# Substitutions in an antibody against 4a-hydroxytetrahydrobiopterin dehydratase

The target is 4a-hydroxytetrahydrobiopterin dehydratase: MFVRFIVLLLVSFNQGFAKTCKLSEAELSQALPHLEAAGWALTETGDAIERIFTFSDSNEAFGFMTRCALKAESINHHPKWSNVYNRVAVTLTTHDVGGLSNLDLNMAVFMVELAG

The starting antibody Fv, numbered sequentially along each chain: VH: EVQLVESGGGLVQPGGSLRLSCAASGFTVSKIAMTWVRQAPGKGLEWVSVIYVYGGIYYADSVKGRFTISRHNSKNTLFLQMNSLRAEDTAVYYCARFNQLRGMGVWGQGTTVTVSS VL: DIQMTQSPSSLSASVGDRVTITCRASQSIYERLNWYQQKPGKAPKLLIFAALDLATGAPSRFSGSGSGTDFTLTISSLQPEDFATYYCQQSKELRSLTFGQGTKLEIK

Modelled complex:
Amino acid sequence: MFVRFIVLLLVSFNQGFAKTCKLSEAELSQALPHLEAAGWALTETGDAIERIFTFSDSNEAFGFMTRCALKAESINHHPKWSNVYNRVAVTLTTHDVGGLSNLDLNMAVFMVELAG
Amino acid sequence: EVQLVESGGGLVQPGGSLRLSCAASGFTVSKIAMTWVRQAPGKGLEWVSVIYVYGGIYYADSVKGRFTISRHNSKNTLFLQMNSLRAEDTAVYYCARFNQLRGMGVWGQGTTVTVSS
Amino acid sequence: DIQMTQSPSSLSASVGDRVTITCRASQSIYERLNWYQQKPGKAPKLLIFAALDLATGAPSRFSGSGSGTDFTLTISSLQPEDFATYYCQQSKELRSLTFGQGTKLEIK
Repeated sequence: MFVRFIVLLLVSFNQGFAKTCKLSEAELSQALPHLEAAGWALTETGDAIERIFTFSDSNEAFGFMTRCALKAESINHHPKWSNVYNRVAVTLTTHDVGGLSNLDLNMAVFMVELAG
Repeated sequence: EVQLVESGGGLVQPGGSLRLSCAASGFTVSKIAMTWVRQAPGKGLEWVSVIYVYGGIYYADSVKGRFTISRHNSKNTLFLQMNSLRAEDTAVYYCARFNQLRGMGVWGQGTTVTVSS
Repeated sequence: DIQMTQSPSSLSASVGDRVTITCRASQSIYERLNWYQQKPGKAPKLLIFAALDLATGAPSRFSGSGSGTDFTLTISSLQPEDFATYYCQQSKELRSLTFGQGTKLEIK
């Protein structure tokens, strides 16, 4: 549900995933309830989303990060993140636009799909 | 300094109404989720209501249809309108700001509501 | 709604003891669990968020563990100021932010 809905929103917002477009307040209002249902939280500054992913062990956490790193390189959009043992703490934001963009949603979808 | 101060509690008869206020300083109430939590005498914490920045407003079943959460942006204040009050609504009412990941990190001191004949 | 059940409902312990309090969710909440401390006549205070993470200003003797349905709050060496009531609270179901019934920790 989350993945398919956010993908449809991204298509409707900017006709694809490749261009960097800051989300309007209307677009964010539409996406945020679904992001929150998938475990993402808007930061208190309102310009980023964050989530913790928990895995069975450190190998699974590192594998998740490795595959996310490949995705991040392919769209030239990289998370701020940290790993302690089996947990990966992720923050997504787009500094160039001073908030959230379509690329943050693209990464959020990928990370949720990958973590299963 | 981030601070929440509740007011508006008091003694009220069953069936009456009260409006609680939660004045915020150090942050903007319209930019974060805000929640009300109550505690009846000698009892535990009970979630009452939440208002999200871009999302909905939700209530505990025990207050649905009787209580209304709202905020006033120019006053930076959260409200809880309580109608059709019952004896079981007697409690200390706390406001807090809420983040899905980081919880309820800032609480007010509470305001006491007593519903009795 | 997700029901949160704490165990025990109360316990007595001595200064210096290691104390554990458990919380069980009626369904998986991943790591979306917070712990609060409340002293008589005071507002609750956040201790732990995201099951494991120590809140700003909380003493390092507090730690959390667990994910899914079973969670534990641990106090490694009980101090006099730790005698209080502790609550868990889930934030997985955003339409109903339910608390556990509380665990009262008393001096033995």

Every structure and outcome here reflects how a prediction model sees the interface, and none comes from a laboratory measurement.

## Heavy-chain Leu101→Phe

What does an aromatic ring do at this CDR-H3 position? Computed binding goes down sharply. The leucine rests against Glu50 and Ile52 on a target strand, whereas the phenylalanine design cannot be placed reliably. The ring may be too bulky for that surface.

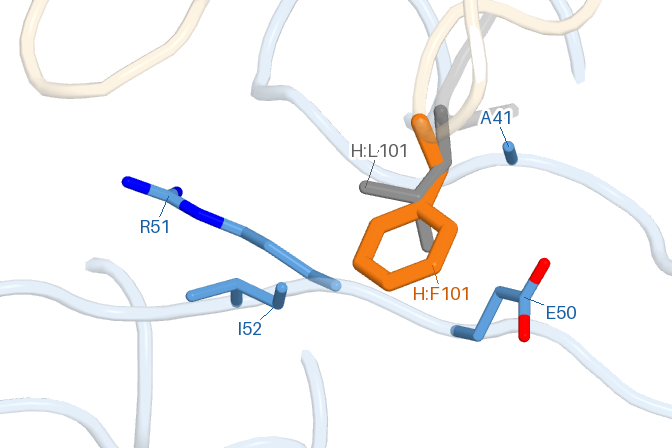
Heavy-chain Leu101→Phe, with the old side chain gray, the new one orange, and target Ala41, Glu50, Arg51 and Ile52 blue. Here and below, any dashes link polar atoms that lie close in one sampled model; some don't hold up in repeat predictions, and the text doesn't count them.

## Light-chain Leu94→Val

Suppose this CDR-L3 leucine shortens to valine: what follows? Computed binding holds about level, and the parent sequence stays. Leucine touches the target's helical Glu36, while valine finds no lasting partner, so that contact alone appears dispensable.

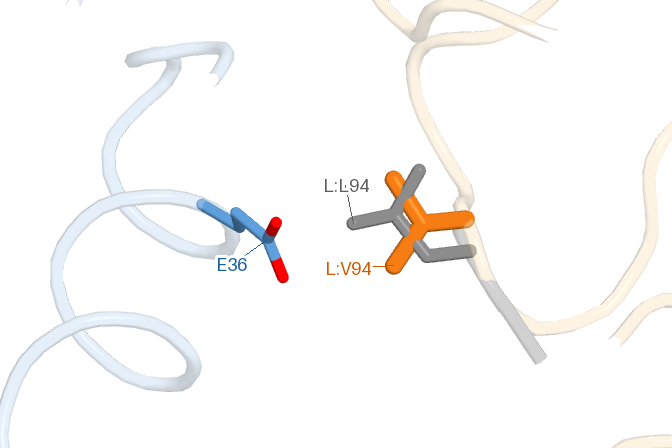
Light-chain Leu94→Val beside target Glu36.

## Heavy-chain Asn99→Met

How does methionine compare with asparagine in CDR-H3? It sends computed binding far down. Asparagine hydrogen-bonds to the backbone of Leu42 in a target loop, and with methionine no dependable complex emerges. Methionine lacks the amide for that bond, which may help locate CDR-H3.

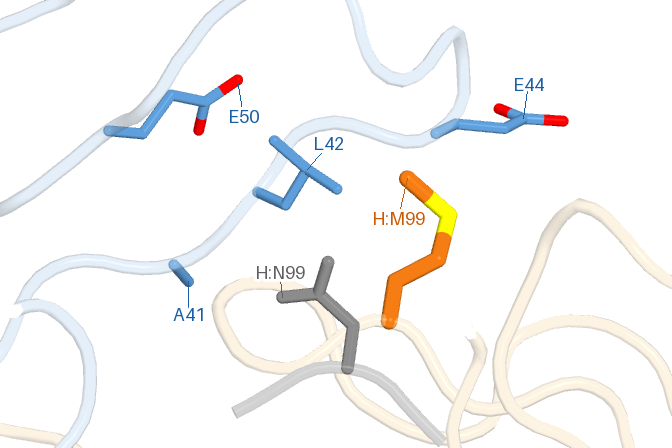
Heavy-chain Asn99→Met near target Ala41, Leu42, Glu44 and Glu50.

## Heavy-chain Leu101→Pro

What if the CDR-H3 leucine becomes proline? Computed binding goes down steeply. The parent sequence's packing on target Glu50 and Ile52 gives way to an uncertain arrangement. Proline reaches less far and constrains the backbone; taken with phenylalanine, it suggests that this position depends on shape as well as hydrophobicity.

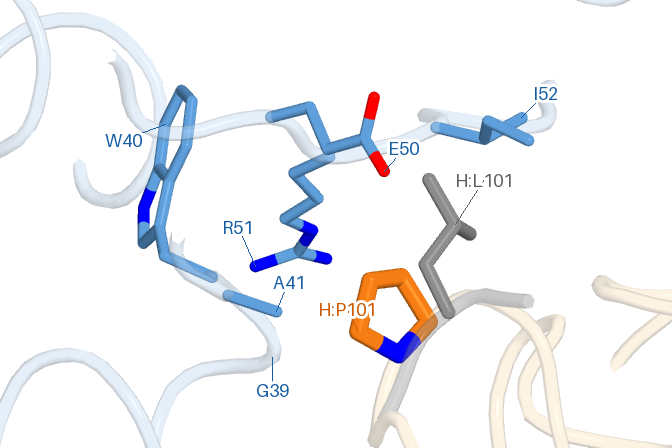
Heavy-chain Leu101→Pro with target Gly39 to Ala41 and Glu50 to Ile52.

## Light-chain Asp53→Tyr

What comes of exchanging a CDR-L2 acid for tyrosine? Computed binding goes down. Aspartate forms a salt bridge with target Arg87, while tyrosine leans on target Ile52 instead. The new packing apparently does not repay the lost charge pair.

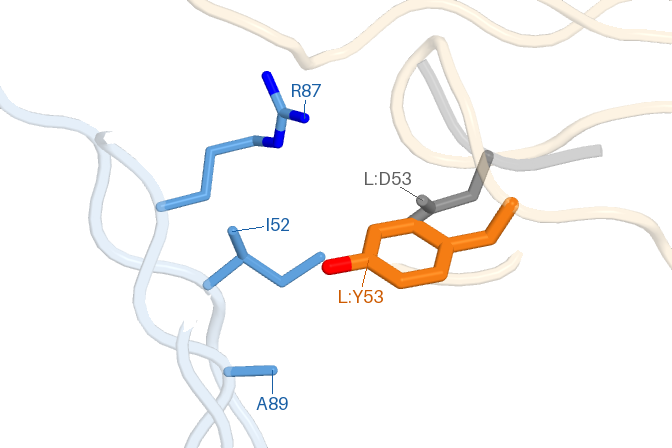
Light-chain Asp53→Tyr near target Ile52, Arg87 and Ala89.

## Light-chain Tyr30→Asp

And the opposite exchange, tyrosine to aspartate, in CDR-L1? Computed binding goes up greatly, and this design becomes the parent sequence. Neither residue touches the target consistently, so direct contacts do not explain the gain. A change in loop conformation or longer-range electrostatics is possible.

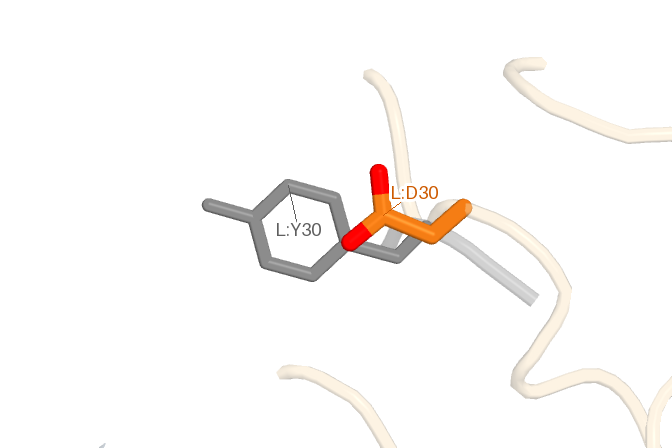
Light-chain Tyr30→Asp, with no target residue near enough to draw.

## Light-chain Glu31→Ala

What happens when the neighboring glutamate becomes alanine? Down goes computed binding, by a wide margin. In the parent sequence, glutamate lies against target Ile52 and hydrogen-bonds to target Thr54; alanine only grazes Thr54. Heavy-chain Gln100 gains contact with target Ala41, but the lost reach and hydrogen bond seem to matter more.

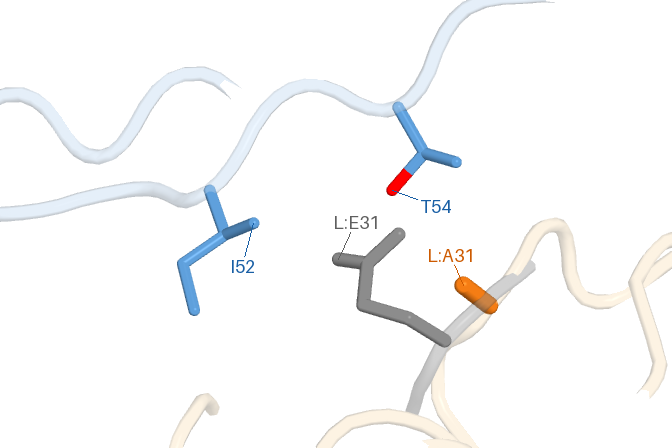
Light-chain Glu31→Ala beside target Ile52 and Thr54.

## Light-chain Arg32→Tyr

How does the design respond to tyrosine in place of this CDR-L1 arginine? Computed binding goes down heavily. Arginine touches target Gly39 and sits near the like charge of target Arg51. Tyrosine removes that charge, keeps the Gly39 contact and hydrogen-bonds to its backbone.

However, hydrogen bonds vanish between heavy-chain Gln100 and the target's Trp40 backbone, and between light-chain Glu31 and target Thr54. Disturbing these neighbors may outweigh any local benefit.

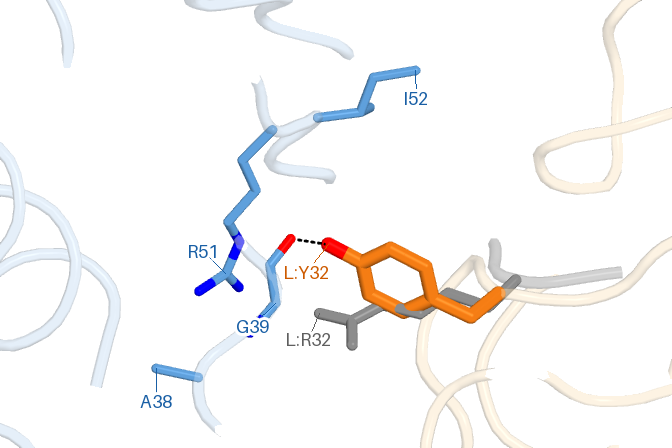
Light-chain Arg32→Tyr among target Ala38, Gly39, Arg51 and Ile52.

## Heavy-chain Ile32→Val

What is the effect of trimming this CDR-H1 isoleucine to valine? Computed binding is essentially unchanged, and the substitution is not kept. Both side chains meet Glu44 in the target loop, so the extra carbon seems to contribute little.

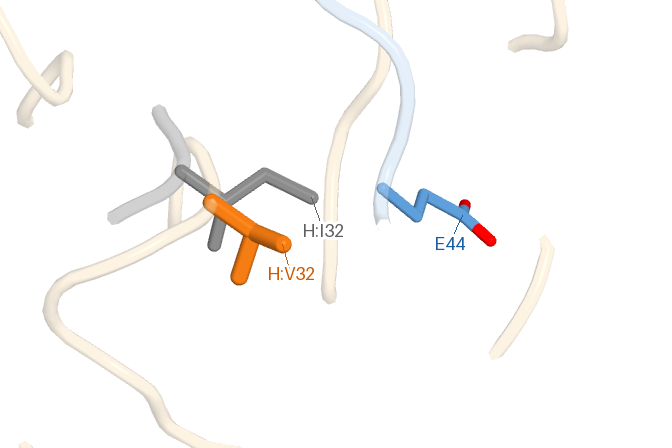
Heavy-chain Ile32→Val beside target Glu44.

## Light-chain Glu31→Met

How does methionine fare in place of the CDR-L1 glutamate? This substitution takes computed binding far down. Glutamate engages target Ile52 and Thr54, but the methionine design has no trustworthy placement. Since alanine also does poorly, the likely requirement is a good hydrogen-bonding tip, which length alone cannot replace.

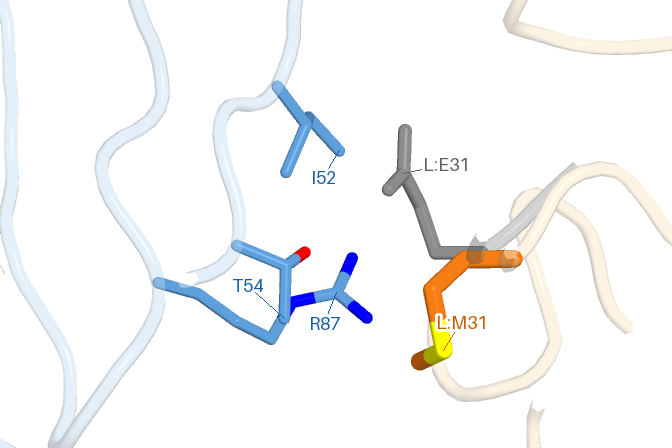
Light-chain Glu31→Met near target Ile52, Thr54 and Arg87.

## Light-chain Leu94→Ser

What about a small, polar serine in CDR-L3? With it, computed binding goes down. The contact with target Glu36 disappears, and heavy-chain Gln100 loses its packing on target Gly39 and its bond to the Trp40 backbone, although heavy-chain Val53 now touches target Leu42. Valine gives up Glu36 without a clear penalty, so serine's polarity or these wider shifts are likelier causes.

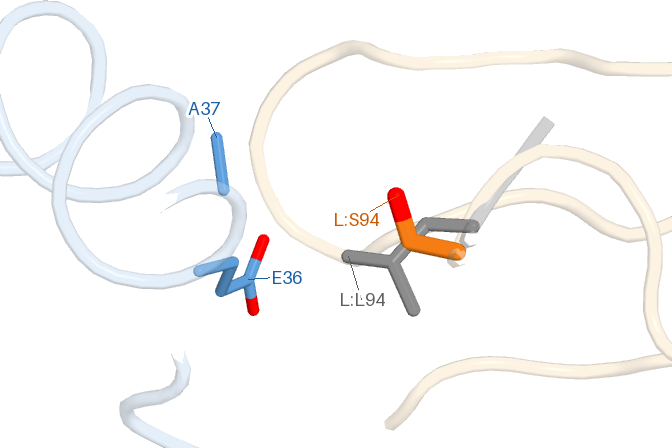
Light-chain Leu94→Ser with target Glu36 and Ala37.

## Light-chain Leu94→Ile

Where does leucine's isomer, isoleucine, take the design? Computed binding goes up, and the substitution joins the parent sequence. Isoleucine preserves the contact with target Glu36, while heavy-chain Tyr54 gains packing against target Glu25 and Leu42. Moving the branch point may let the whole antibody settle more closely against the helix.

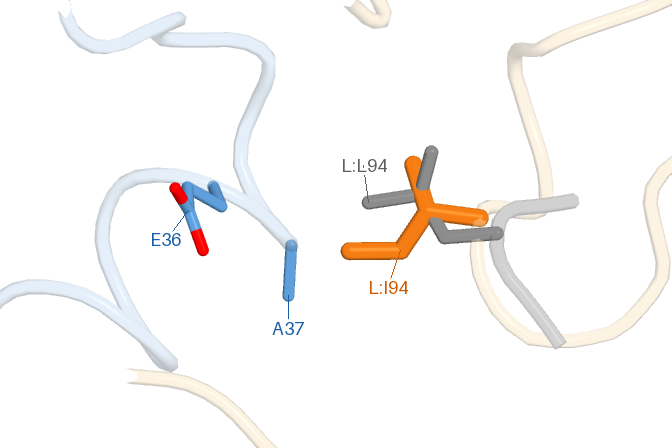
Light-chain Leu94→Ile with target Glu36 and Ala37.

## Heavy-chain Tyr54→Trp

What does a larger aromatic residue bring to CDR-H2? Computed binding stays about where it is, so tyrosine remains. Tyrosine hydrogen-bonds to target Glu25 and nestles against Glu25, Leu28, Ser29, Leu32 and Leu42. Tryptophan instead rests on target Leu32 and Pro33 and hydrogen-bonds to Glu36. These look like comparable ways of covering the helix.

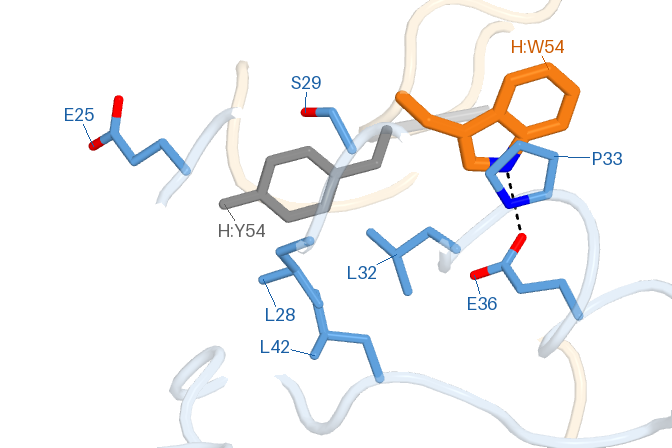
Heavy-chain Tyr54→Trp with target Glu25, Leu28, Ser29, Leu32, Pro33, Glu36 and Leu42.

## Heavy-chain Gln100→Leu

What follows when this polar CDR-H3 residue becomes leucine? The substitution moves computed binding up and is carried into the parent sequence. Glutamine hydrogen-bonds to the target backbone at Glu36 and Trp40 and touches Gly39; leucine fits against Glu36 and Ala41. Light-chain Arg32 also loses a bond to the target's Gly39 backbone. Burying a polar group costs its interactions with water, so nonpolar packing may be the better bargain here.

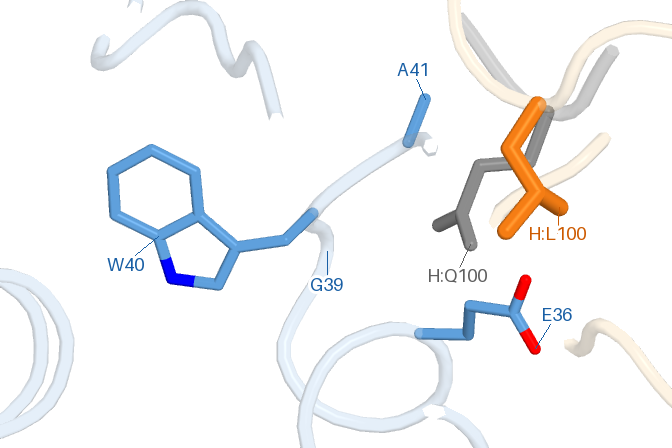
Heavy-chain Gln100→Leu among target Glu36, Gly39, Trp40 and Ala41.

## Heavy-chain Gly55→Val

What if this CDR-H2 glycine acquires a side chain? Computed binding goes down a long way. Glycine has no stable contact, whereas valine reaches target Pro33, as heavy-chain Tyr54 now does too. But packing is lost between heavy-chain Val53 and target Leu42, heavy-chain Tyr54 and target Glu25, and light-chain Ile94 and target Glu36. Glycine's small size or backbone freedom probably lets the surrounding residues sit well.

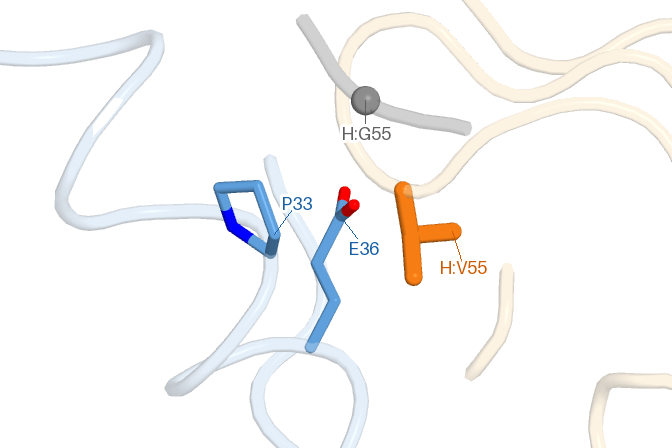
Heavy-chain Gly55→Val near target Pro33 and Glu36.

## The resulting design

The best design combines light-chain Tyr30→Asp, light-chain Leu94→Ile and heavy-chain Gln100→Leu, and its computed binding is far above that of the start.

Its sequence is: VH: EVQLVESGGGLVQPGGSLRLSCAASGFTVSKIAMTWVRQAPGKGLEWVSVIYVYGGIYYADSVKGRFTISRHNSKNTLFLQMNSLRAEDTAVYYCARFNLLRGMGVWGQGTTVTVSS VL: DIQMTQSPSSLSASVGDRVTITCRASQSIDERLNWYQQKPGKAPKLLIFAALDLATGAPSRFSGSGSGTDFTLTISSLQPEDFATYYCQQSKEIRSLTFGQGTKLEIK

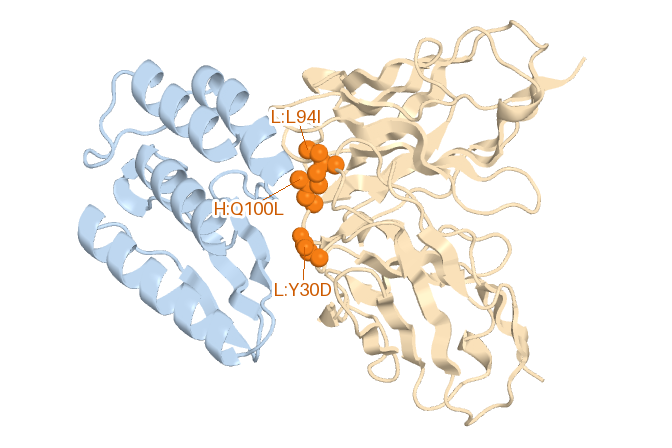
The final complex, with the target pale blue, the antibody pale orange and the substituted side chains as orange spheres.

## What does this target want from a binder?

Along the target's loop and strands, the predictions favor a CDR-H3 with heavy-chain Asn99 bonding to the Leu42 backbone and heavy-chain Leu101 fitting against Glu50 and Ile52. Heavy-chain Arg97 and Arg102 pair with target Glu44 and Glu50, though no substitution tests them. Acidic side chains are preferred at light-chain Glu31, facing target Thr54, and light-chain Asp53, facing target Arg87. Light-chain Asp30 is favored too, without an evident contact.

Along the helix, the predictions favor nonpolar packing from heavy-chain Leu100 and light-chain Ile94 around target Glu36, and accept either tyrosine or tryptophan at heavy-chain position 54.

They argue against phenylalanine or proline at heavy-chain position 101, valine for heavy-chain Gly55, serine at light-chain position 94, and giving up the polar groups of heavy-chain Asn99 or light-chain Glu31. They also prefer light-chain Arg32 to tyrosine despite the nearby positive charge, so a new contact needs weighing against those it displaces.